Q: The target is an IrrE N-terminal-like domain-containing protein from Acidobacteriota.

Target sequence: MFSDPLVTKLADFVRSVGIGVEACSIDWKSRFPGLDIRQGAVLVDESRLLHPGNILHEAGHIAVHDPVRRCEPKFSPTKGEEMSALAWSYAAAMHLGLGAELVFYPGSFTGWATALVENFVEGRYLGVPLLQRYGMAVEPRLAAERGVQPFPHMLRWVR

Starting minibinder: MVRVEFEEFEVIKDEDGNVEVKSKKGPLPESFKDNVRFIFKSMPDDEIDEDIKEFVRELYRAYNR

Computed backbone of the complex, before any changes:
Amino acid sequence: MFSDPLVTKLADFVRSVGIGVEACSIDWKSRFPGLDIRQGAVLVDESRLLHPGNILHEAGHIAVHDPVRRCEPKFSPTKGEEMSALAWSYAAAMHLGLGAELVFYPGSFTGWATALVENFVEGRYLGVPLLQRYGMAVEPRLAAERGVQPFPHMLRWVR
Amino acid sequence: MVRVEFEEFEVIKDEDGNVEVKSKKGPLPESFKDNVRFIFKSMPDDEIDEDIKEFVRELYRAYNR
Repeated sequence: MFSDPLVTKLADFVRSVGIGVEACSIDWKSRFPGLDIRQGAVLVDESRLLHPGNILHEAGHIAVHDPVRRCEPKFSPTKGEEMSALAWSYAAAMHLGLGAELVFYPGSFTGWATALVENFVEGRYLGVPLLQRYGMAVEPRLAAERGVQPFPHMLRWVR
Repeated sequence: MVRVEFEEFEVIKDEDGNVEVKSKKGPLPESFKDNVRFIFKSMPDDEIDEDIKEFVRELYRAYNR
């Protein structure tokens, strides 16, 4: 259980789409402060967590990860998986009624956060073509033709 | 001026930061061009490295099977 309502909300959502979230102590060098991925689950050390939105980013990596590679001992995403996880995290934030700055916070992506927010708010969605290739979402230009709601609406949350 | 060559297209960023994506092999999807313009307009020229170029190639493959 988490004490911060925001952390609880994010964890509950991630669990609701079938991705494990485990509270634990993280005393090793991890992917982000207070966060790591282990065996298809997001590990959260709430006492070390700096940016709660990274829960969605880590979940996005699990959601888009190639199932053939899930057994690999080291999590090593491709560039496409990185960008599709980024788009996934935005869709999750929108689904939860939260702001884009939750996942594109200042200092993230080497200072790209403002440009990412502007482009996503204006419908220029980096990484969405890969989500579409995975059957998870459809870009706005194709959504009407296919009779579905466009990204950031997700057709599936897990690849 | 920055010019980056790919097999099927090229990307040109002028001194004012305007980005053009020029196809070598027919029309490119507008969504692809939007993504490439975003990348090249947002990044400092010296950060457009081989990792970024490989991402652009993956993006092209995702749109243009």

A: All structures and effects on binding here are computed predictions, not measurements.

Q: What does the binder mutation Met43Val do?

A: Predicted affinity is about unchanged, so the starting design remains the running best. In this loop position, valine rests against target Trp112 as methionine does, one hydrophobic side chain standing in for another.

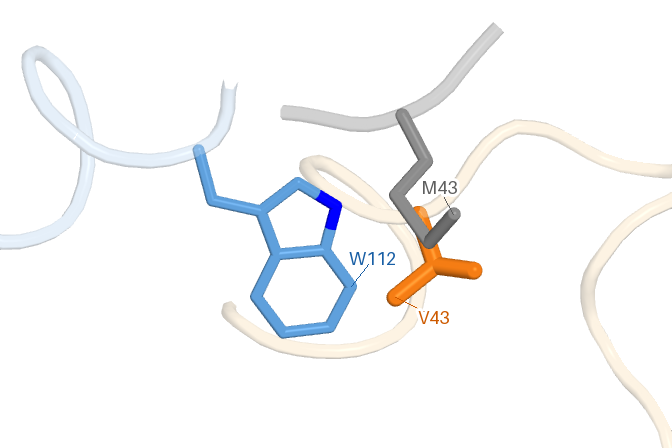
Met43Val beside target Trp112, with the old side chain gray, the new one orange and the target's residues blue. The close-ups each come from a single predicted structure, whose polar contacts are dashed; the description keeps to bonds found in a majority of the models.

Q: What about Phe38Leu+Phe55Lys?

A: This design ranks worse and is dropped. Phe38, in the binder's first helix, lies against target Ala115, Leu116, Asn119 and Leu126, while Phe55, in the second, meets target Lys79, Met83 and Leu126. The mutant cannot be placed reliably. Losing aromatic rings from a largely hydrophobic surface is a plausible cause, but neither mutation can be singled out.

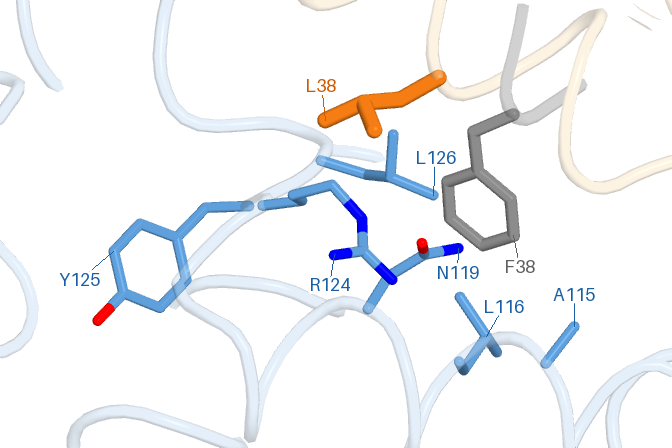
Phe38Leu with target Ala115, Leu116, Asn119 and Leu126.

Q: And Glu30Asp?

A: It ranks about level with the running best and is not kept. Glu30, in the first helix, leans on target Arg141. Aspartate keeps the charge on a shorter side chain, but the binder's placement becomes uncertain, leaving the fate of that contact unknown.

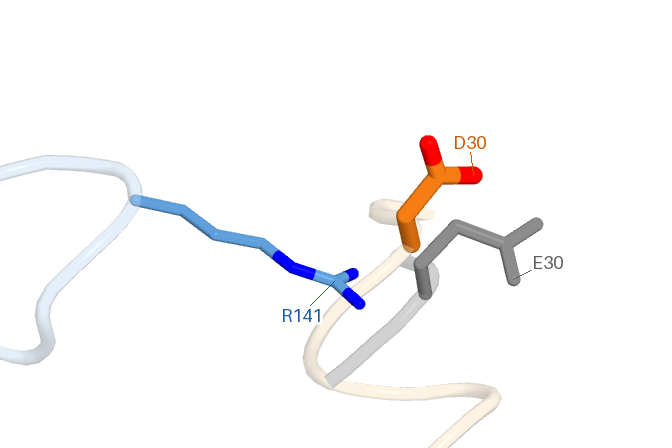
Glu30Asp near target Arg141.

Q: How does Asp51Ser fare?

A: Predicted affinity rises sharply, making this the running best. Both aspartate and serine only graze target Lys79 from the second helix, while elsewhere binder Tyr63 gains contact with target Glu139. These small changes do not explain so large a gain.

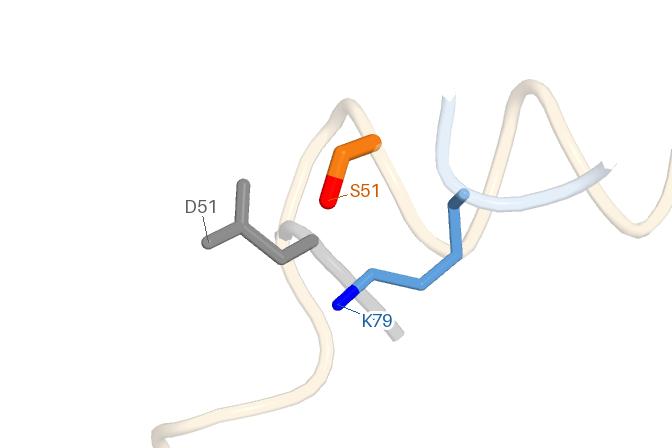
Asp51Ser beside target Lys79.

Q: What happens with Phe55Trp+Glu58His?

A: The design is far inferior by the score and is discarded. In the running best, binder Phe55 sits among target Lys79, Gly80, Met83, Leu126 and Leu130, and binder Glu58 also touches that Leu130. Bulkier rings may crowd this patch, but the mutant has no dependable placement, and the two effects cannot be separated.

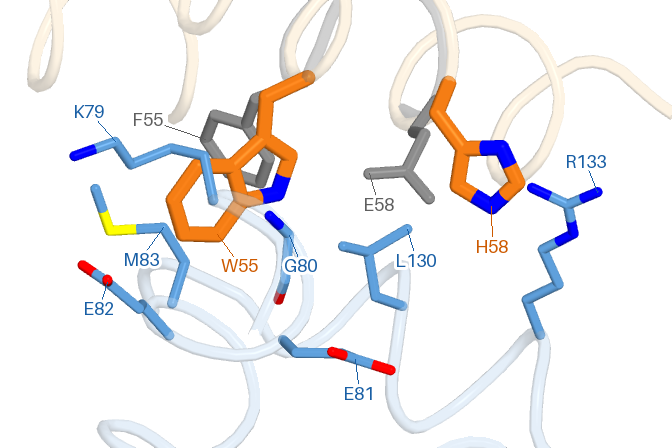
Phe55Trp+Glu58His laid onto the earlier design's pose, with target Lys79, Gly80, Met83 and Leu130.

Q: What does Arg61Glu do?

A: Predicted affinity falls steeply, so the running best stands. In the second helix, arginine sits near the likewise positive target Arg133, and glutamate turns that into a salt bridge. However, binder Asn35 loses its hydrogen bonds to the backbone of target Tyr125 and Gly127, and binder Glu30 leaves target Arg141. Those losses may outweigh the charge pairing.

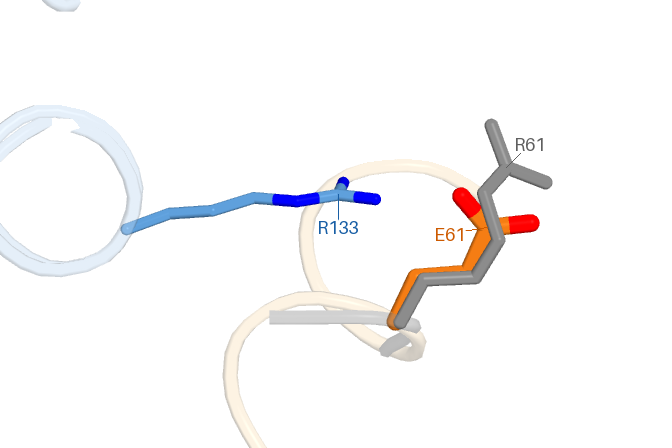
Arg61Glu beside target Arg133.

Q: And Asp46Gly?

A: It ranks far worse and is dropped. Neither residue makes lasting contact with the target from this loop, so the contacts offer no explanation. Glycine might make the loop too flexible.

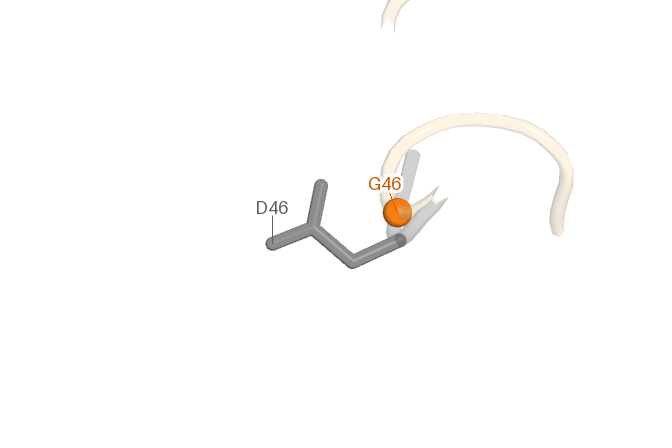
Asp46Gly, with no target residue close enough to be drawn.

Q: How about Ser51Trp?

A: Predicted affinity is much lower, so serine stays. Serine just brushes target Lys79, and with tryptophan no reliable binding arrangement emerges. Since serine also outranks aspartate, the position seems to prefer something small and uncharged.

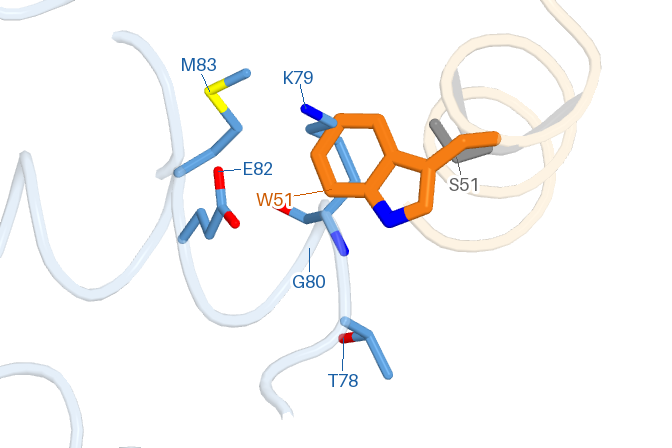
Ser51Trp laid onto the earlier design's pose, with target Thr78, Lys79, Gly80, Glu82 and Met83.

Q: What comes of Met43Ser?

A: This design is superior by the score and becomes the running best. The loop residue lets go of target Trp112, while binder Phe38 gains target Trp112 and Met83, and binder Ile39 reaches target Lys79. A small polar residue may let the first helix settle against this surface, apparently offsetting lost contacts between binder Glu30, Ser31 and Asp34 and target Arg141.

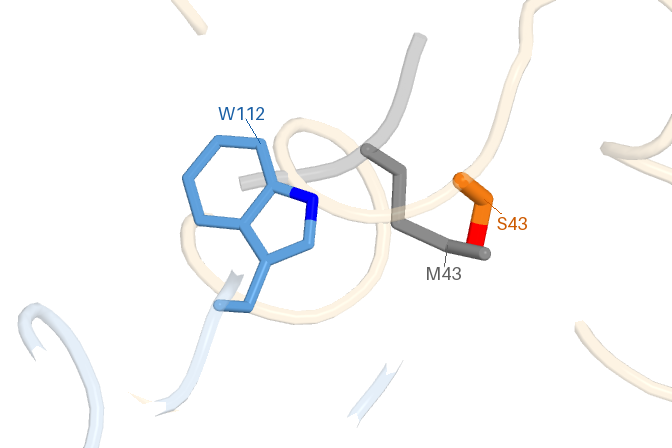
Met43Ser near target Trp112.

Q: What about Asn35Gln?

A: Predicted affinity falls a long way, and asparagine is retained. From the first helix, Asn35 touches target Leu126 and hydrogen-bonds to the backbone of target Gly127. Glutamine keeps both and adds target Tyr125 and Pro129, but binder Phe38, Ile39 and Lys41 lose target Met83, Lys79 and Trp112, respectively. The longer side chain may gain its contacts by shifting the helix.

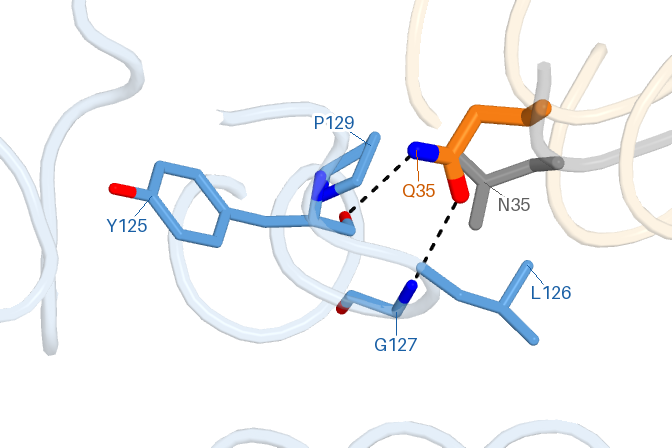
Asn35Gln with target Tyr125, Leu126, Gly127 and Pro129.

Q: And Ser42Pro?

A: The design ranks far worse and is set aside. Ser42, in the first helix, rests on target Trp112. Proline loses that contact, as does neighboring binder Lys41. Lacking a backbone amide hydrogen, proline probably distorts the helix here.

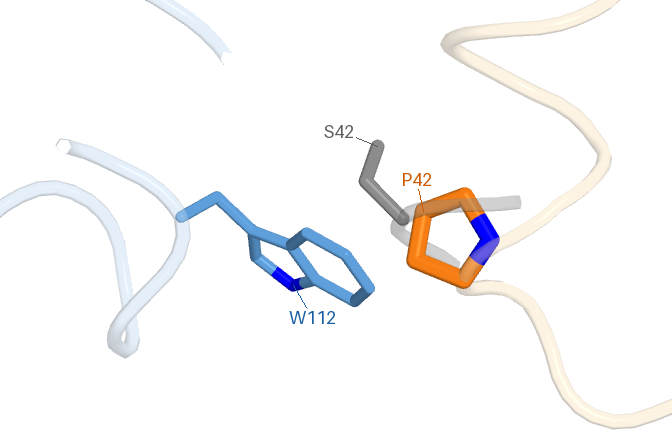
Ser42Pro near target Trp112.

Q: How does Phe55Trp+Arg61Tyr do?

A: Predicted affinity is far lower, and neither mutation is kept. Tryptophan holds target Lys79 and Met83 but trades target Gly80 and Leu130 for Trp112. Tyrosine removes the like-charge pairing with target Arg133 and forms a backbone hydrogen bond to it. Binder Asn35 also loses its bond to target Gly127. Both designs carrying Trp55 fare badly, suggesting the ring is too large, though neither isolates it.

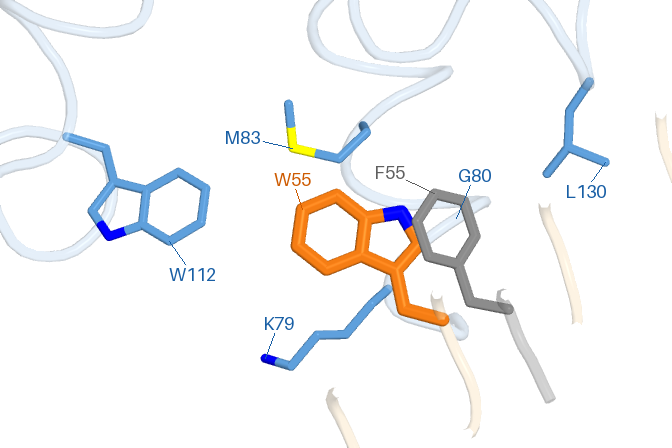
Phe55Trp with target Lys79, Gly80, Met83, Trp112 and Leu130.

Q: What does Ile39Phe do?

A: By the score it is far inferior, so isoleucine stays. This first-helix position keeps target Lys79 and gains target Met83, but binder Phe38 loses that methionine, and binder Tyr63 loses its hydrogen bond to target Glu139. The new ring may displace its neighbor.

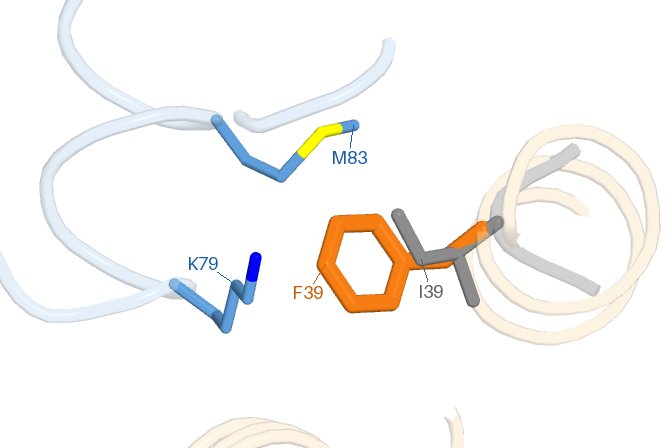
Ile39Phe beside target Lys79 and Met83.

Q: And Ser42Ile?

A: Predicted affinity falls, and the mutation is dropped. Isoleucine touches target Trp112 as serine does, but binder Phe38 loses its hold on that ring. The branched side chain perhaps takes up too much room.

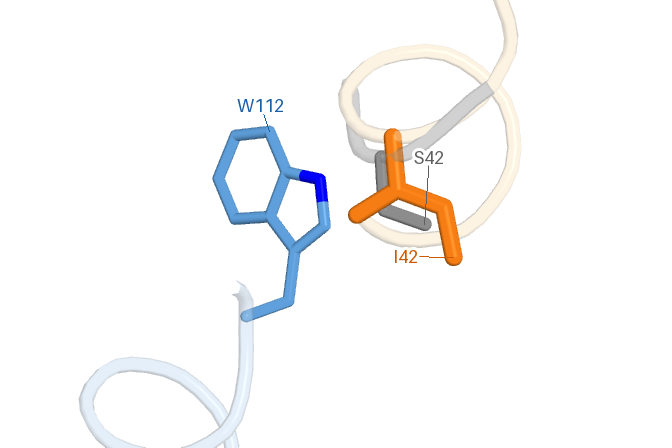
Ser42Ile beside target Trp112.

Q: What happens with Lys33Leu+Arg61Glu?

A: Predicted affinity is higher, and both mutations join the running best. Position 33, in the first helix, has no stable target contact before or after, while Glu61 replaces a like-charge pairing with a salt bridge to target Arg133. Binder Glu30, Asn35 and Phe38 gain target Arg141, Pro129 and Ala115, respectively, though binder Ile39 and Lys41 lose contacts. Arg61Glu alone ranks far worse in the earlier design with Met43, so its effect may depend on Leu33, Ser43 or both. Neither new mutation can take sole credit.

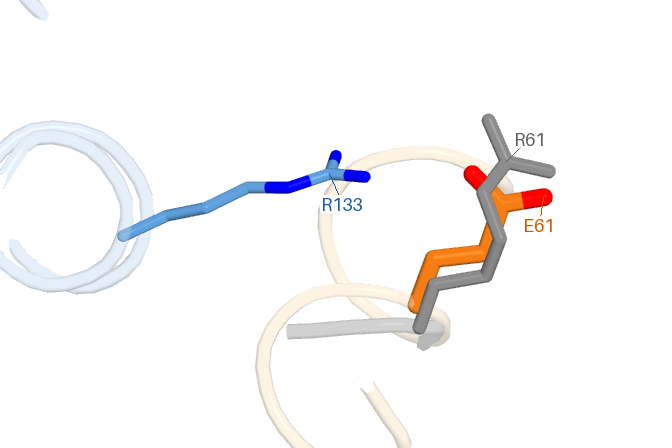
Arg61Glu with target Arg133.

Q: How about Ser43Val?

A: It ranks far worse, so serine remains. Valine presses on target Trp112, which serine only skims. Meanwhile binder Glu61 loses its salt bridge to target Arg133, and binder Arg65 approaches that positive charge. With methionine also ranking below serine, a hydrophobic residue here seems to pull the binder into a less favorable position.

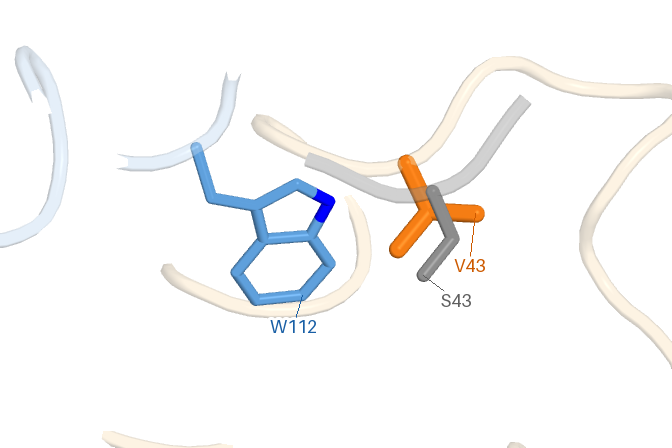
Ser43Val beside target Trp112.

Q: And Asn64Phe?

A: Predicted affinity hardly moves, and the running best is unchanged. Neither side chain steadily engages the target from this end of the second helix, so the ring apparently has nothing to grip.

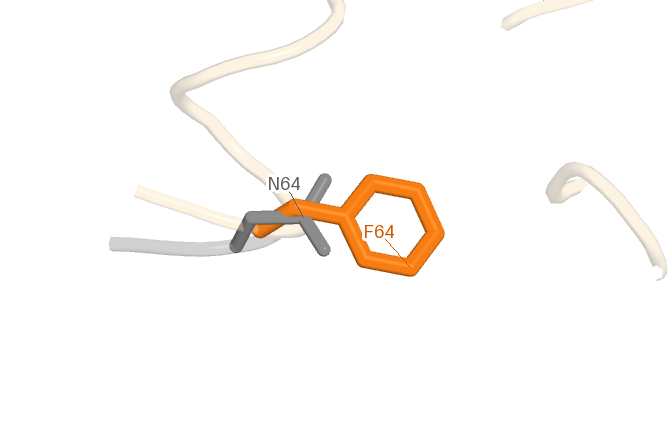
Asn64Phe, with no target residue near enough to be drawn.

Q: What does Arg65Glu do?

A: The design ranks about the same and is not adopted. The binder's terminal arginine has no persistent target contact, whereas glutamate forms a salt bridge with target Arg133. That may add little because binder Glu61 already pairs with the same residue.

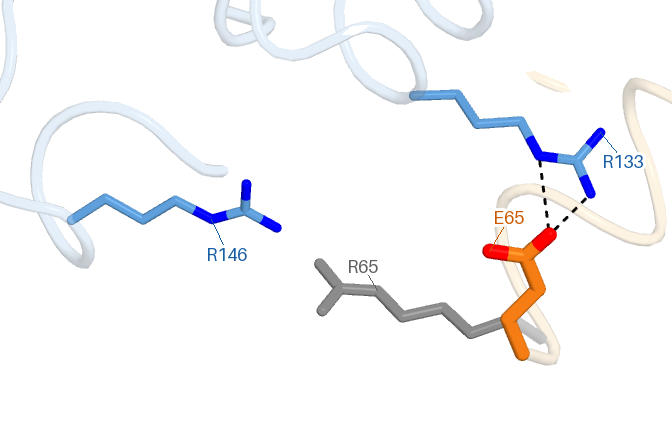
Arg65Glu with target Arg133 and Arg146.

Q: Which design is best overall?

A: The one carrying Lys33Leu+Met43Ser+Asp51Ser+Arg61Glu. Its predicted affinity is far higher than the starting design's, and its interface is modelled with confidence.

Final sequence: MVRVEFEEFEVIKDEDGNVEVKSKKGPLPESFLDNVRFIFKSSPDDEIDESIKEFVRELYEAYNR

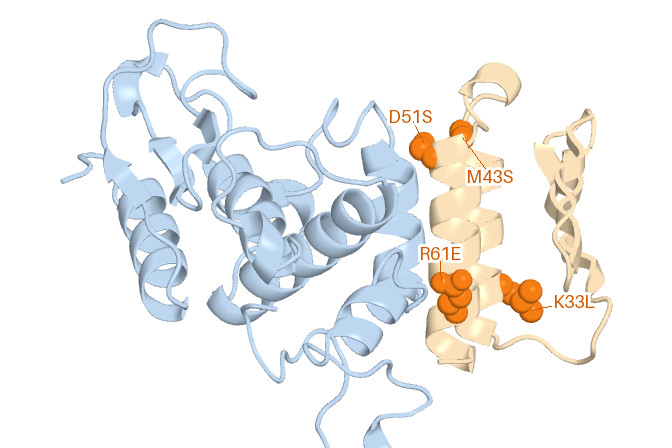
The whole final complex, with the target pale blue, the binder pale orange and the side chains that differ from the start as orange spheres.

Q: What does this target want from a binder?

A: The predictions favor a hydrophobic center, with binder Phe38 against target Trp112, Ala115, Leu116 and Leu126, binder Phe55 against target Met83, Leu126 and Leu130, and binder Leu59 and Tyr63 against target Pro129. Polar contacts surround it. Binder Asn35 bonds to the backbone of target Tyr125 and Gly127, binder Ser31 and Tyr63 bond to target Glu139, and binder Asp34 pairs with target Arg141. Binder Glu61 pairs with target Arg133, but is favored only in the design that also has Leu33 and Ser43.

At binder positions 42, 43 and 51, the predictions prefer serine to every alternative tried. They disfavor larger side chains at 35 and 39, proline at 42, glycine at 46, and the paired mutations that replace Phe38 or Phe55. An added contact often fails to raise predicted affinity when others are lost along with it.